A nanobody against the methyltransferase of Methanocella sp. CWC-04

A phenylalanine stands out on this site: a broad, greasy ring on a helix, with acidic side chains close by. It belongs to methylated-DNA--[protein]-cysteine S-methyltransferase from Methanocella sp. CWC-04, a member of a family that repairs alkylated DNA. The binder is a nanobody. Structures and binding effects here are all computed; nothing has been measured.

Target sequence: MVLELEGDVIKKLSFQSEKPNIRRTSSEVVKDLEEYFDTGKIDMSKYRTDLSGLTEFEKRVLKATSDIPPGKTMAYSEVAKAAGNPGAARAVGNVLAKNPFPVIIPCHRVVAKNSIGGFTGDINVKIALLKLEGAIKQ

Starting binder: QVQLQESGGGLVQAGGSLRLSCAASGNTFSILLTGWYRQAPGKEREFVAGILGTLTLYADSVKGRFTISRDNAKNTVYLQMNSLKPEDTAVYYCAADDVLRRLNYWGQGTQVTVSS

Computed backbone of the complex, before any changes:
């Protein structure tokens, strides 16, 4: 896996298998990701991400989401309230479905009131991440 | 790019056992949810088992009978299937989910047939 960085800001995540001459970048973020997937205890929200293409509401949603610690969850409505727009729970879901930095911005920690909620791609990824963090029972 | 190759399928009598293997190329399993899905004729593909780091997941229908494991040195994930039932008859697909890139990779599938 290769990260593109500008200073301390993560610009792009890529999986690199076909271009042997592409320069590898920061090993600290990669090591923390590996330890996170092993233990569920590394707080990846300490890394800054480039959100420059997003609206102010989208940034507020992702910021509120980044504040959820490993092992905790928030409801979509609670994130909407924290983002300054109570009642926008569906809009929060749409923002999280397009999260450009999954895991680093922990959209999997946002759940429905009575269910695990949705997840872009495979719902079993969300279940696995929540179990890894101890947020739901194994 | 991740490529997945399944093996170990076949015909087995009810109560028997099989071990499926999934060899992966070009990745590390520590950052992928790797696992098994199955599809019986006329039915939707369903989750069977997955592994992410040290965490294992099982569908309720296979819990206690199937065991998923990983050999990182060989980049291979195994599904040990015990106490097989005719209802387990399906094409079994290896899948890997790249959580960070939101990309899924699928193998070509291997047939498991459990006769009564």
């Amino acid at each position: 896996m290769v990260l593109e960085l500008e200073g301390d800001v993560i610009k792009k995540l890529s999986f690199q298998s076909e271009k042997p001459n592409i320069r590898r970048t920061s090993s600290e973020v990669v090591k923390d990701l590996e330890e996170y997937f092993d233990t569920g205890k590394i707080d990846m929200s300490k890394y800054r991400t480039d959100l420059s293409g997003l609206t102010e509401f989208e940034k507020r949603v992702l910021k509120a989401t980044s504040d959820i610690p490993p092992g905790k969850t928030m409801a979509y409505s609670e994130v909407a309230k924290a983002a300054g727009n109570p009642g926008a729970a569906r809009a929060v879901g749409n923002v999280l479905a397009k999260n450009p930095f999954p895991v680093i911005i922990p959209c999997h920690r946002v759940v429905a009131k009575n269910s695990i909620g949705g997840f872009t791609g495979d719902i079993n990824v969300k279940i696995a991440l929540l179990k890894l963090e101890g947020a739901i029972k194994q | 790019q991740v490529q997945l190759q399944e093996s170990g399928g076949g015909l087995v009598q009810a109560g028997g056992s099989l071990r499926l293997s999934c060899a992966a190329s070009g990745n590390t399993f520590s950052i992928l949810l790797t696992g098994w899905y199955r599809q019986a004729p006329g039915k939707e593909r369903e989750f069977v088992a997955g592994i992410l780091g040290t965490l294992t997941l099982y569908a309720d229908s296979v819990k206690g009978r199937f065991t998923i494991s990983r050999d990182n040195a060989k980049n291979t994930v195994y599904l040990q299937m015990n106490s097989l039932k005719p209802e387990d008859t399906a094409v079994y697909y290896c899948a890997a989910d790249d959580v960070l890139r939101r990309l899924n990779y699928w193998g070509q599938g291997t047939q498991v047939t459990v006769s009564s």

Numbering runs sequentially along each chain. The ring is the target's Phe37. Near it lie the target's Glu34 and Asp38, and a second helix offers Ala128, Leu129, Lys131 and Leu132. In the starting model, the binder's CDR1 and CDR2 leucines cover much of this surface. Its CDR3 reaches toward target residues Pro102 and Val103, where binder Arg102 hydrogen-bonds to the target's backbone.

The first round tries valine in place of Leu55, in CDR2. Entry for this replacement: relative to the parent sequence, predicted binding improves. Leu55 packs against the target's Ala128, Lys131 and Gln138; Val55 keeps the first two and exchanges Gln138 for Leu132. Perhaps a shorter greasy side chain simply fits this patch better. Val55 joins the parent sequence.

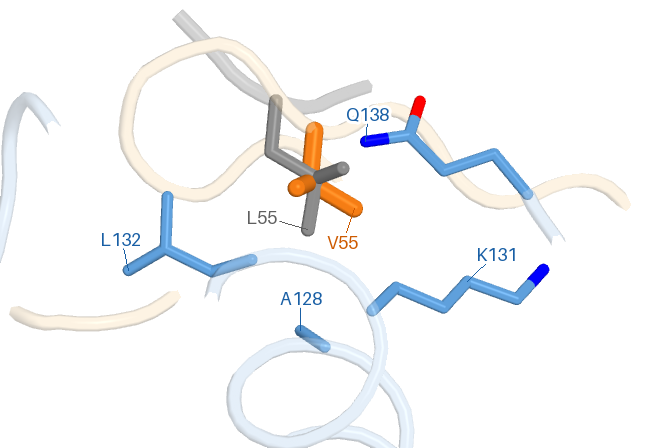
Valine in place of Leu55, with target residues Ala128, Lys131, Leu132 and Gln138; the old side chain is gray, the new one orange and the target's residues blue. Dashes in these pictures mark polar contacts in a single prediction; only those that persist from model to model count as bonds in the text.

Next comes glutamate in place of Leu100, in CDR3. The binder carrying it should bind the target less avidly than the parent sequence, by prediction. Leu100 rests on the target's Phe15 and Val103. Glu100 leaves both, and its side chain hydrogen-bonds to the backbone of the target's Ser14. The likely cost is a charge where a nonpolar group had been. Leu100 stays.

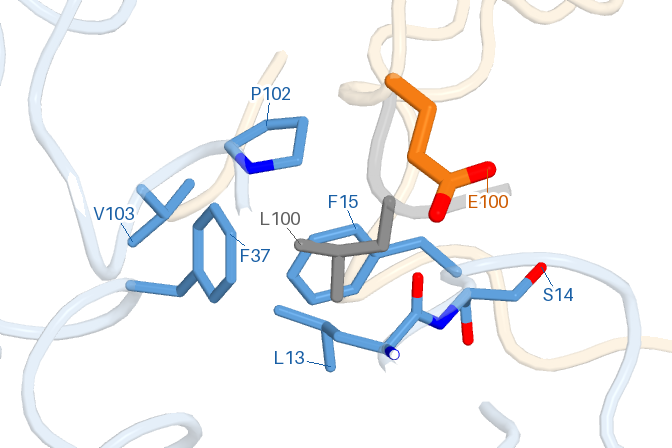
Glutamate in place of Leu100, near the target's Ser14, Phe15 and Val103.

The same position now receives arginine in place of Leu100. If we introduce it, what we will see is looser predicted binding. The modelled pose shifts, and Arg100 only grazes the target's Pro102, without the old contacts to Phe15 and Val103. Positive charge seems no better suited than negative to replace the greasy leucine. The parent sequence is unchanged.

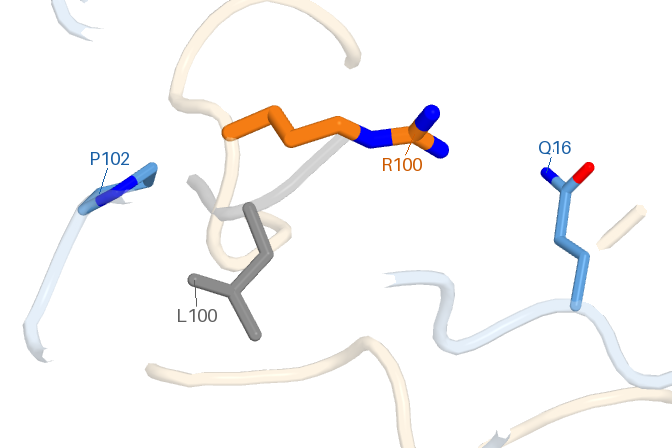
Arginine in place of Leu100, with the target's Gln16 and Pro102 and the old binder laid onto the new pose.

This round moves to CDR2, with proline in place of Leu52. Binding to the target after this replacement: greatly reduced, as a tentative prediction. Leu52 packs on the target's Ala128 and Leu129, whereas the model cannot place Pro52 reliably. Proline's rigid ring restricts the backbone, which may disturb the loop. Leu52 is retained.

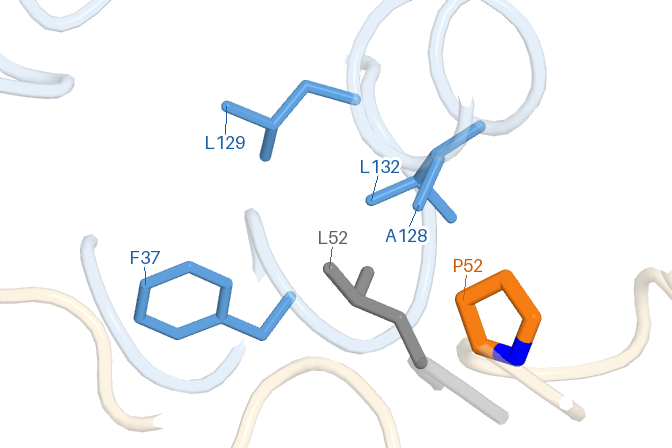
Proline in place of Leu52, with the target's Phe37, Ala128, Leu129 and Leu132.

Two replacements arrive together: glycine in place of Leu32, in CDR1, and tyrosine in place of Leu100. Entry for the pair: relative to the parent sequence, predicted binding improves. Leu32 packs on the target's Phe37, which Gly32 scarcely meets. Tyr100 now covers Phe37, along with Pro102 and Val103, and binder residues Ile31 and Leu52 also gain contact with Phe37. Tyrosine's large aromatic ring may make up for the lost leucine, but the round cannot divide the credit. Both replacements are carried forward.

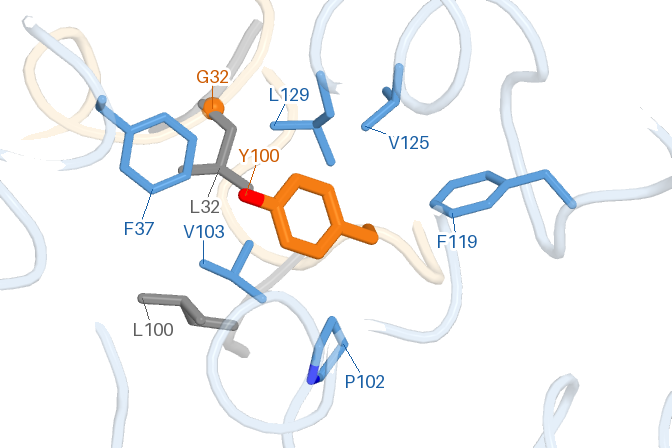
Glycine in place of Leu32 and tyrosine in place of Leu100, near the target's Phe37, Pro102 and Val103, with the old binder laid onto the new pose.

In CDR1, the next replacement is tyrosine in place of Leu33. The new binder should bind the target about as avidly as the parent sequence, by prediction. Leucine and tyrosine both pack on the target's Asn124 and Val125, and binder Tyr37 gains packing against the target's Asp122. The spot apparently accepts an aromatic ring as readily as a leucine. Leu33 remains in the parent.

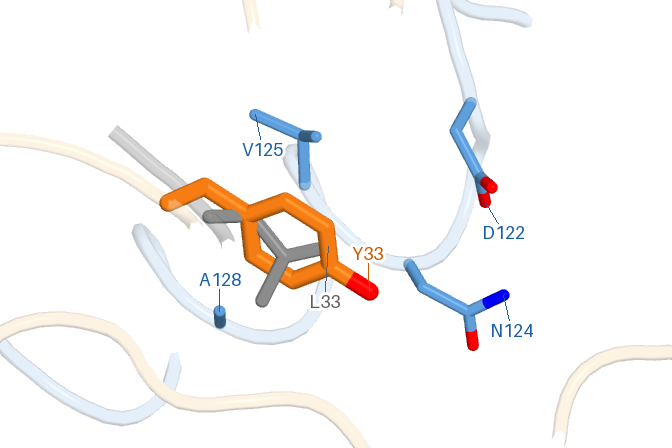
Tyrosine in place of Leu33, with the target's Asp122, Asn124, Val125 and Ala128.

Two CDR3 positions change at once: valine in place of Asp98 and glutamine in place of Arg101. If we introduce both, what we will see is steady predicted binding. Asp98 had packed on the target's Phe15; Val98 makes only slight contact with Val125. Arg101 had no lasting partner, while Gln101 packs on the target's Thr120 and Gly121. The pose shifts too, so gains and losses may cancel, though neither replacement is isolated. The parent keeps Asp98 and Arg101.

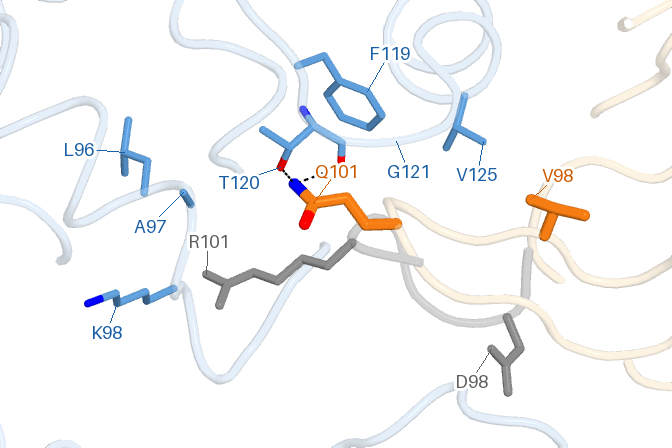
Valine in place of Asp98 and glutamine in place of Arg101, with the target's Thr120, Gly121 and Val125.

Back in CDR2, the pair is glutamate in place of Gly53 and aspartate in place of Val55. Binding to the target after these replacements: greatly reduced, as a tentative prediction. Gly53 had only brushed the target's Phe37, but Val55 packed on Ala128, Lys131 and Leu132. Neither new side chain is placed reliably. Two added negative charges probably suit this largely greasy patch poorly, even with Lys131 nearby; which one matters more is unresolved. Gly53 and Val55 stay.

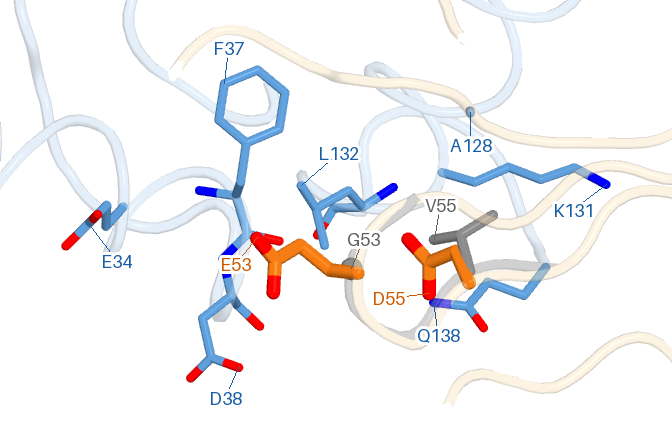
Glutamate in place of Gly53 and aspartate in place of Val55, near the target's Phe37, Ala128, Lys131 and Leu132, with the variant laid onto the earlier design's pose.

Position 52 returns with tyrosine in place of Leu52. Entry for this replacement: relative to the parent sequence, predicted binding deteriorates sharply. Yet Tyr52 packs on the same target residues as Leu52: Phe37, Ala128, Leu129 and Leu132. Elsewhere, binder Ile31 loses Phe37 and binder Asp98 loses Phe15. The contacts do not fully account for so large a drop; the bulkier side chain may fit less comfortably. Leu52 is kept.

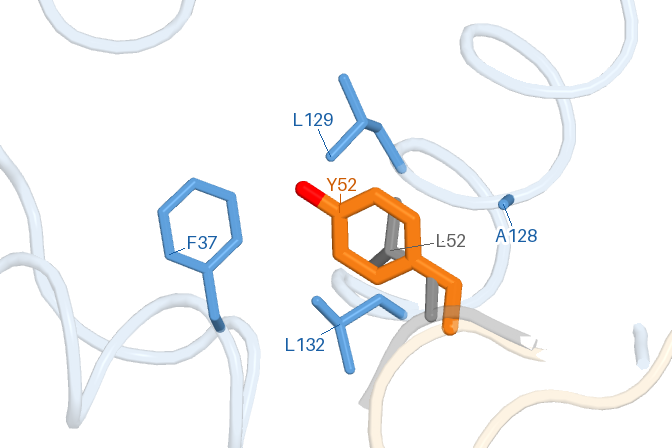
Tyrosine in place of Leu52, with the target's Phe37, Ala128, Leu129 and Leu132.

Now phenylalanine in place of Leu52 is paired with serine in place of Gly26, in CDR1. The resulting binder should bind the target far less avidly than the parent sequence, by prediction. Phe52 again retains all of leucine's partners, while binder Val55 loses the target's Ala128. Gly26 barely met the target's Ser17, and Ser26 has no steady partner. Aromatic bulk at position 52 is again a plausible problem, though the serine clouds the test. Neither replacement is adopted.

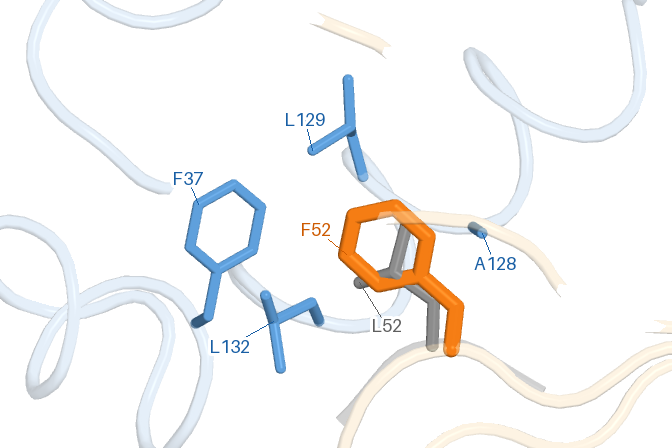
Phenylalanine in place of Leu52, with the target's Phe37, Ala128, Leu129 and Leu132.

Two leucines come next: leucine in place of Val55 and leucine in place of Tyr100. If we introduce them together, what we will see is looser predicted binding. Leu55 keeps the target's Ala128 and Lys131 but drops Leu132. Leu100 gives up Phe37 and Pro102, holds Val103, and picks up Met1 and Leu33, in a shifted pose. Losing the aromatic ring's contact with Phe37 may contribute, but the two effects cannot be separated. The parent retains Val55 and Tyr100.

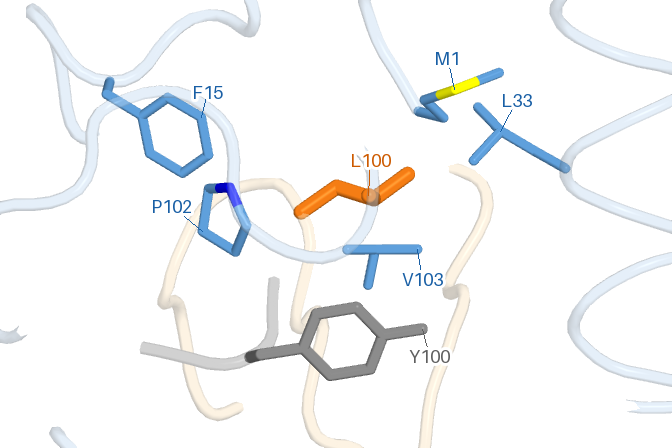
Leucine in place of Tyr100, with the target's Met1, Leu33, Pro102 and Val103 and the old binder laid onto the new pose.

Still in CDR2, this round places valine in place of Thr54. Binding to the target after this replacement: essentially unchanged, as a tentative prediction. Thr54 lightly touches the target's Asp38, Leu132 and Gln138. Val54 packs on Asp38 and forms a backbone-to-backbone hydrogen bond with Phe37. Meanwhile binder Leu52 loses Leu132 and Asp98 loses Phe15, so the shifted pose may trade one set of contacts for another. Thr54 stays.

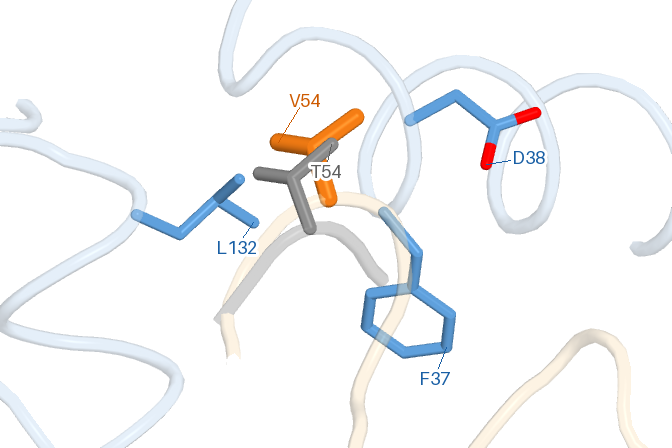
Valine in place of Thr54, with the target's Phe37, Asp38 and Leu132.

CDR3 is tested again, with aspartate in place of Tyr100. Entry for this replacement: relative to the parent sequence, predicted binding deteriorates. Tyr100 packs on the target's Phe37, Pro102 and Val103; Asp100 makes only light contact with Phe15 and Pro102. A small, charged side chain is probably a poor substitute for the ring beside these nonpolar residues. Tyr100 remains.

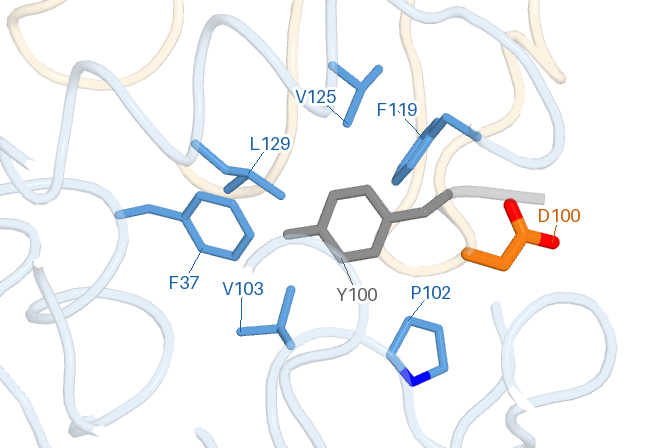
Aspartate in place of Tyr100, with the target's Phe37, Pro102 and Val103.

A quieter CDR3 position follows: isoleucine in place of Leu103. This binder should bind the target about as avidly as the parent sequence, by prediction. Neither side chain has a steady partner on the target. Both are nonpolar and similar in size, which fits the small effect. Leu103 is left in place.

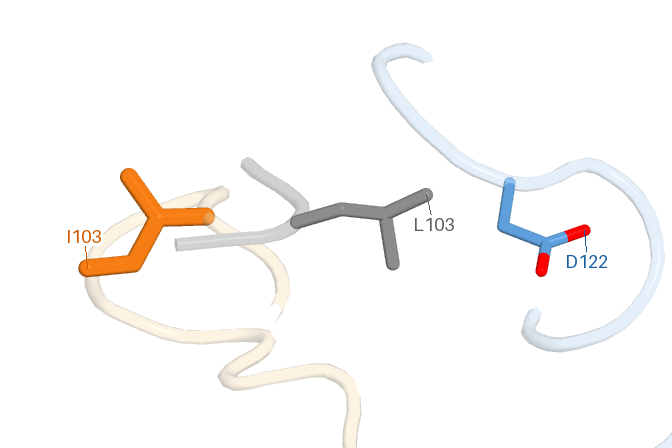
Isoleucine in place of Leu103, with the target's Asp122 drawn nearby.

The next pair joins lysine in place of Gly32 and valine in place of Leu57. If we introduce both, what we will see is much looser predicted binding. Lys32 forms a salt bridge with the target's Glu34 and packs on Phe37, where Gly32 scarcely touched. Val57 retains the target's Ile127 and Ala128 but loses Asn124 and Lys131. Binder residues Ile31, Leu33 and Val55 also lose contacts. Valine's shorter reach may be part of the cost, but the lysine could share the blame. The parent keeps Gly32 and Leu57.

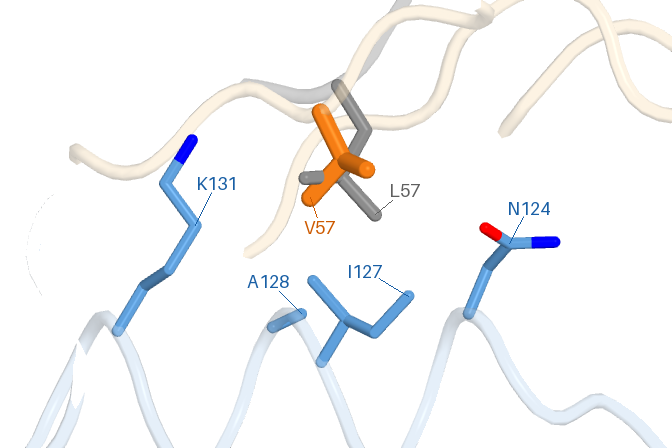
Valine in place of Leu57, with the target's Asn124, Ile127, Ala128 and Lys131.

The last round places glycine in place of Tyr100. Binding to the target after this replacement: improved, as a tentative prediction. Tyr100's packing on the target's Phe37, Pro102 and Val103 disappears, and Gly100 barely meets Met1 and Leu13. The pose shifts, and binder Phe29 gains the target's Val30, Leu33 and Glu34. Removing the bulky side chain may permit this rearrangement, though the contacts alone do not establish why it is favored. Gly100 enters the parent sequence.

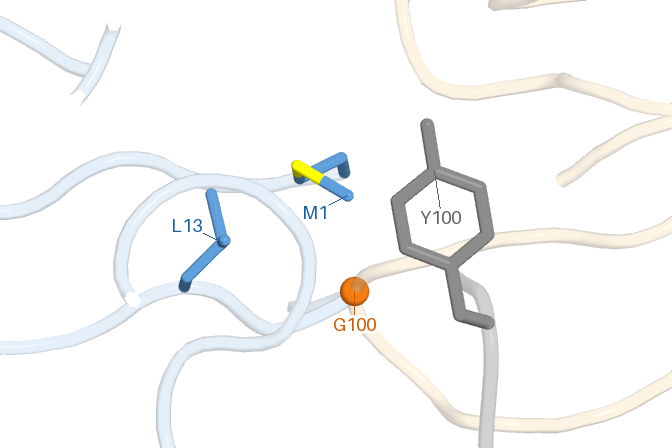
Glycine in place of Tyr100, with the target's Met1 and Leu13 and the old binder laid onto the new pose.

The overall best is therefore the starting nanobody with Gly32, Val55 and Gly100. Its predicted binding is far better than the start's, and its modelled interface is confident.

Final binder: QVQLQESGGGLVQAGGSLRLSCAASGNTFSIGLTGWYRQAPGKEREFVAGILGTVTLYADSVKGRFTISRDNAKNTVYLQMNSLKPEDTAVYYCAADDVGRRLNYWGQGTQVTVSS

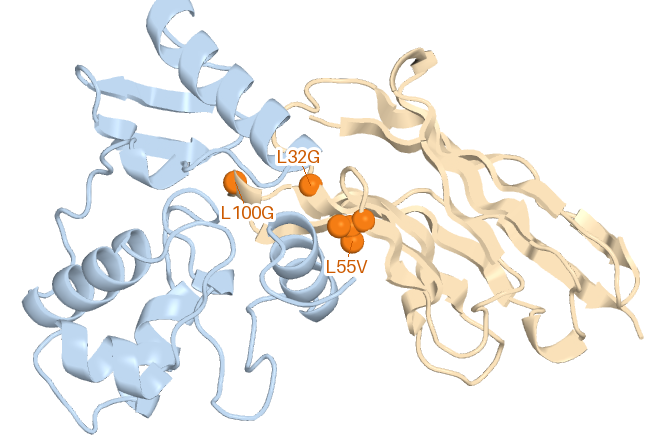
The whole final complex, with the target pale blue, the binder pale orange and the side chains that differ from the start shown as orange spheres.

What the predictions favor is a compact, greasy CDR2 against the target's helices. Position 52 carries the clearest demand: leucine, packed on Phe37, Ala128, Leu129 and Leu132. Proline and tyrosine are each predicted to cost a great deal there, and so is phenylalanine, though it came with another change. At position 55, valine is favored over leucine; aspartate looks unsuitable, but was tried only alongside Glu53. Leucine at 57 is worth keeping, with the caution that valine was tested only together with Lys32.

In CDR1, Phe29 covers the target's Val30, Leu33 and Glu34 in the final model, and position 33 accepts leucine or tyrosine against Asn124 and Val125. At position 100, glycine is favored over tyrosine, while glutamate, arginine and aspartate each weaken predicted binding against their parents, so charge is best avoided there. More contact is not automatically better: glycine gives up the tyrosine's contacts and still comes out ahead.

Two polar links also deserve preserving, although neither was tested by replacement: binder Arg102 hydrogen-bonds to the backbone of the target's Ala97 and Asn99, and binder Tyr37 hydrogen-bonds to the target's Asp122. Positions 54 and 103 look more forgiving, since valine and isoleucine there leave predicted binding about the same.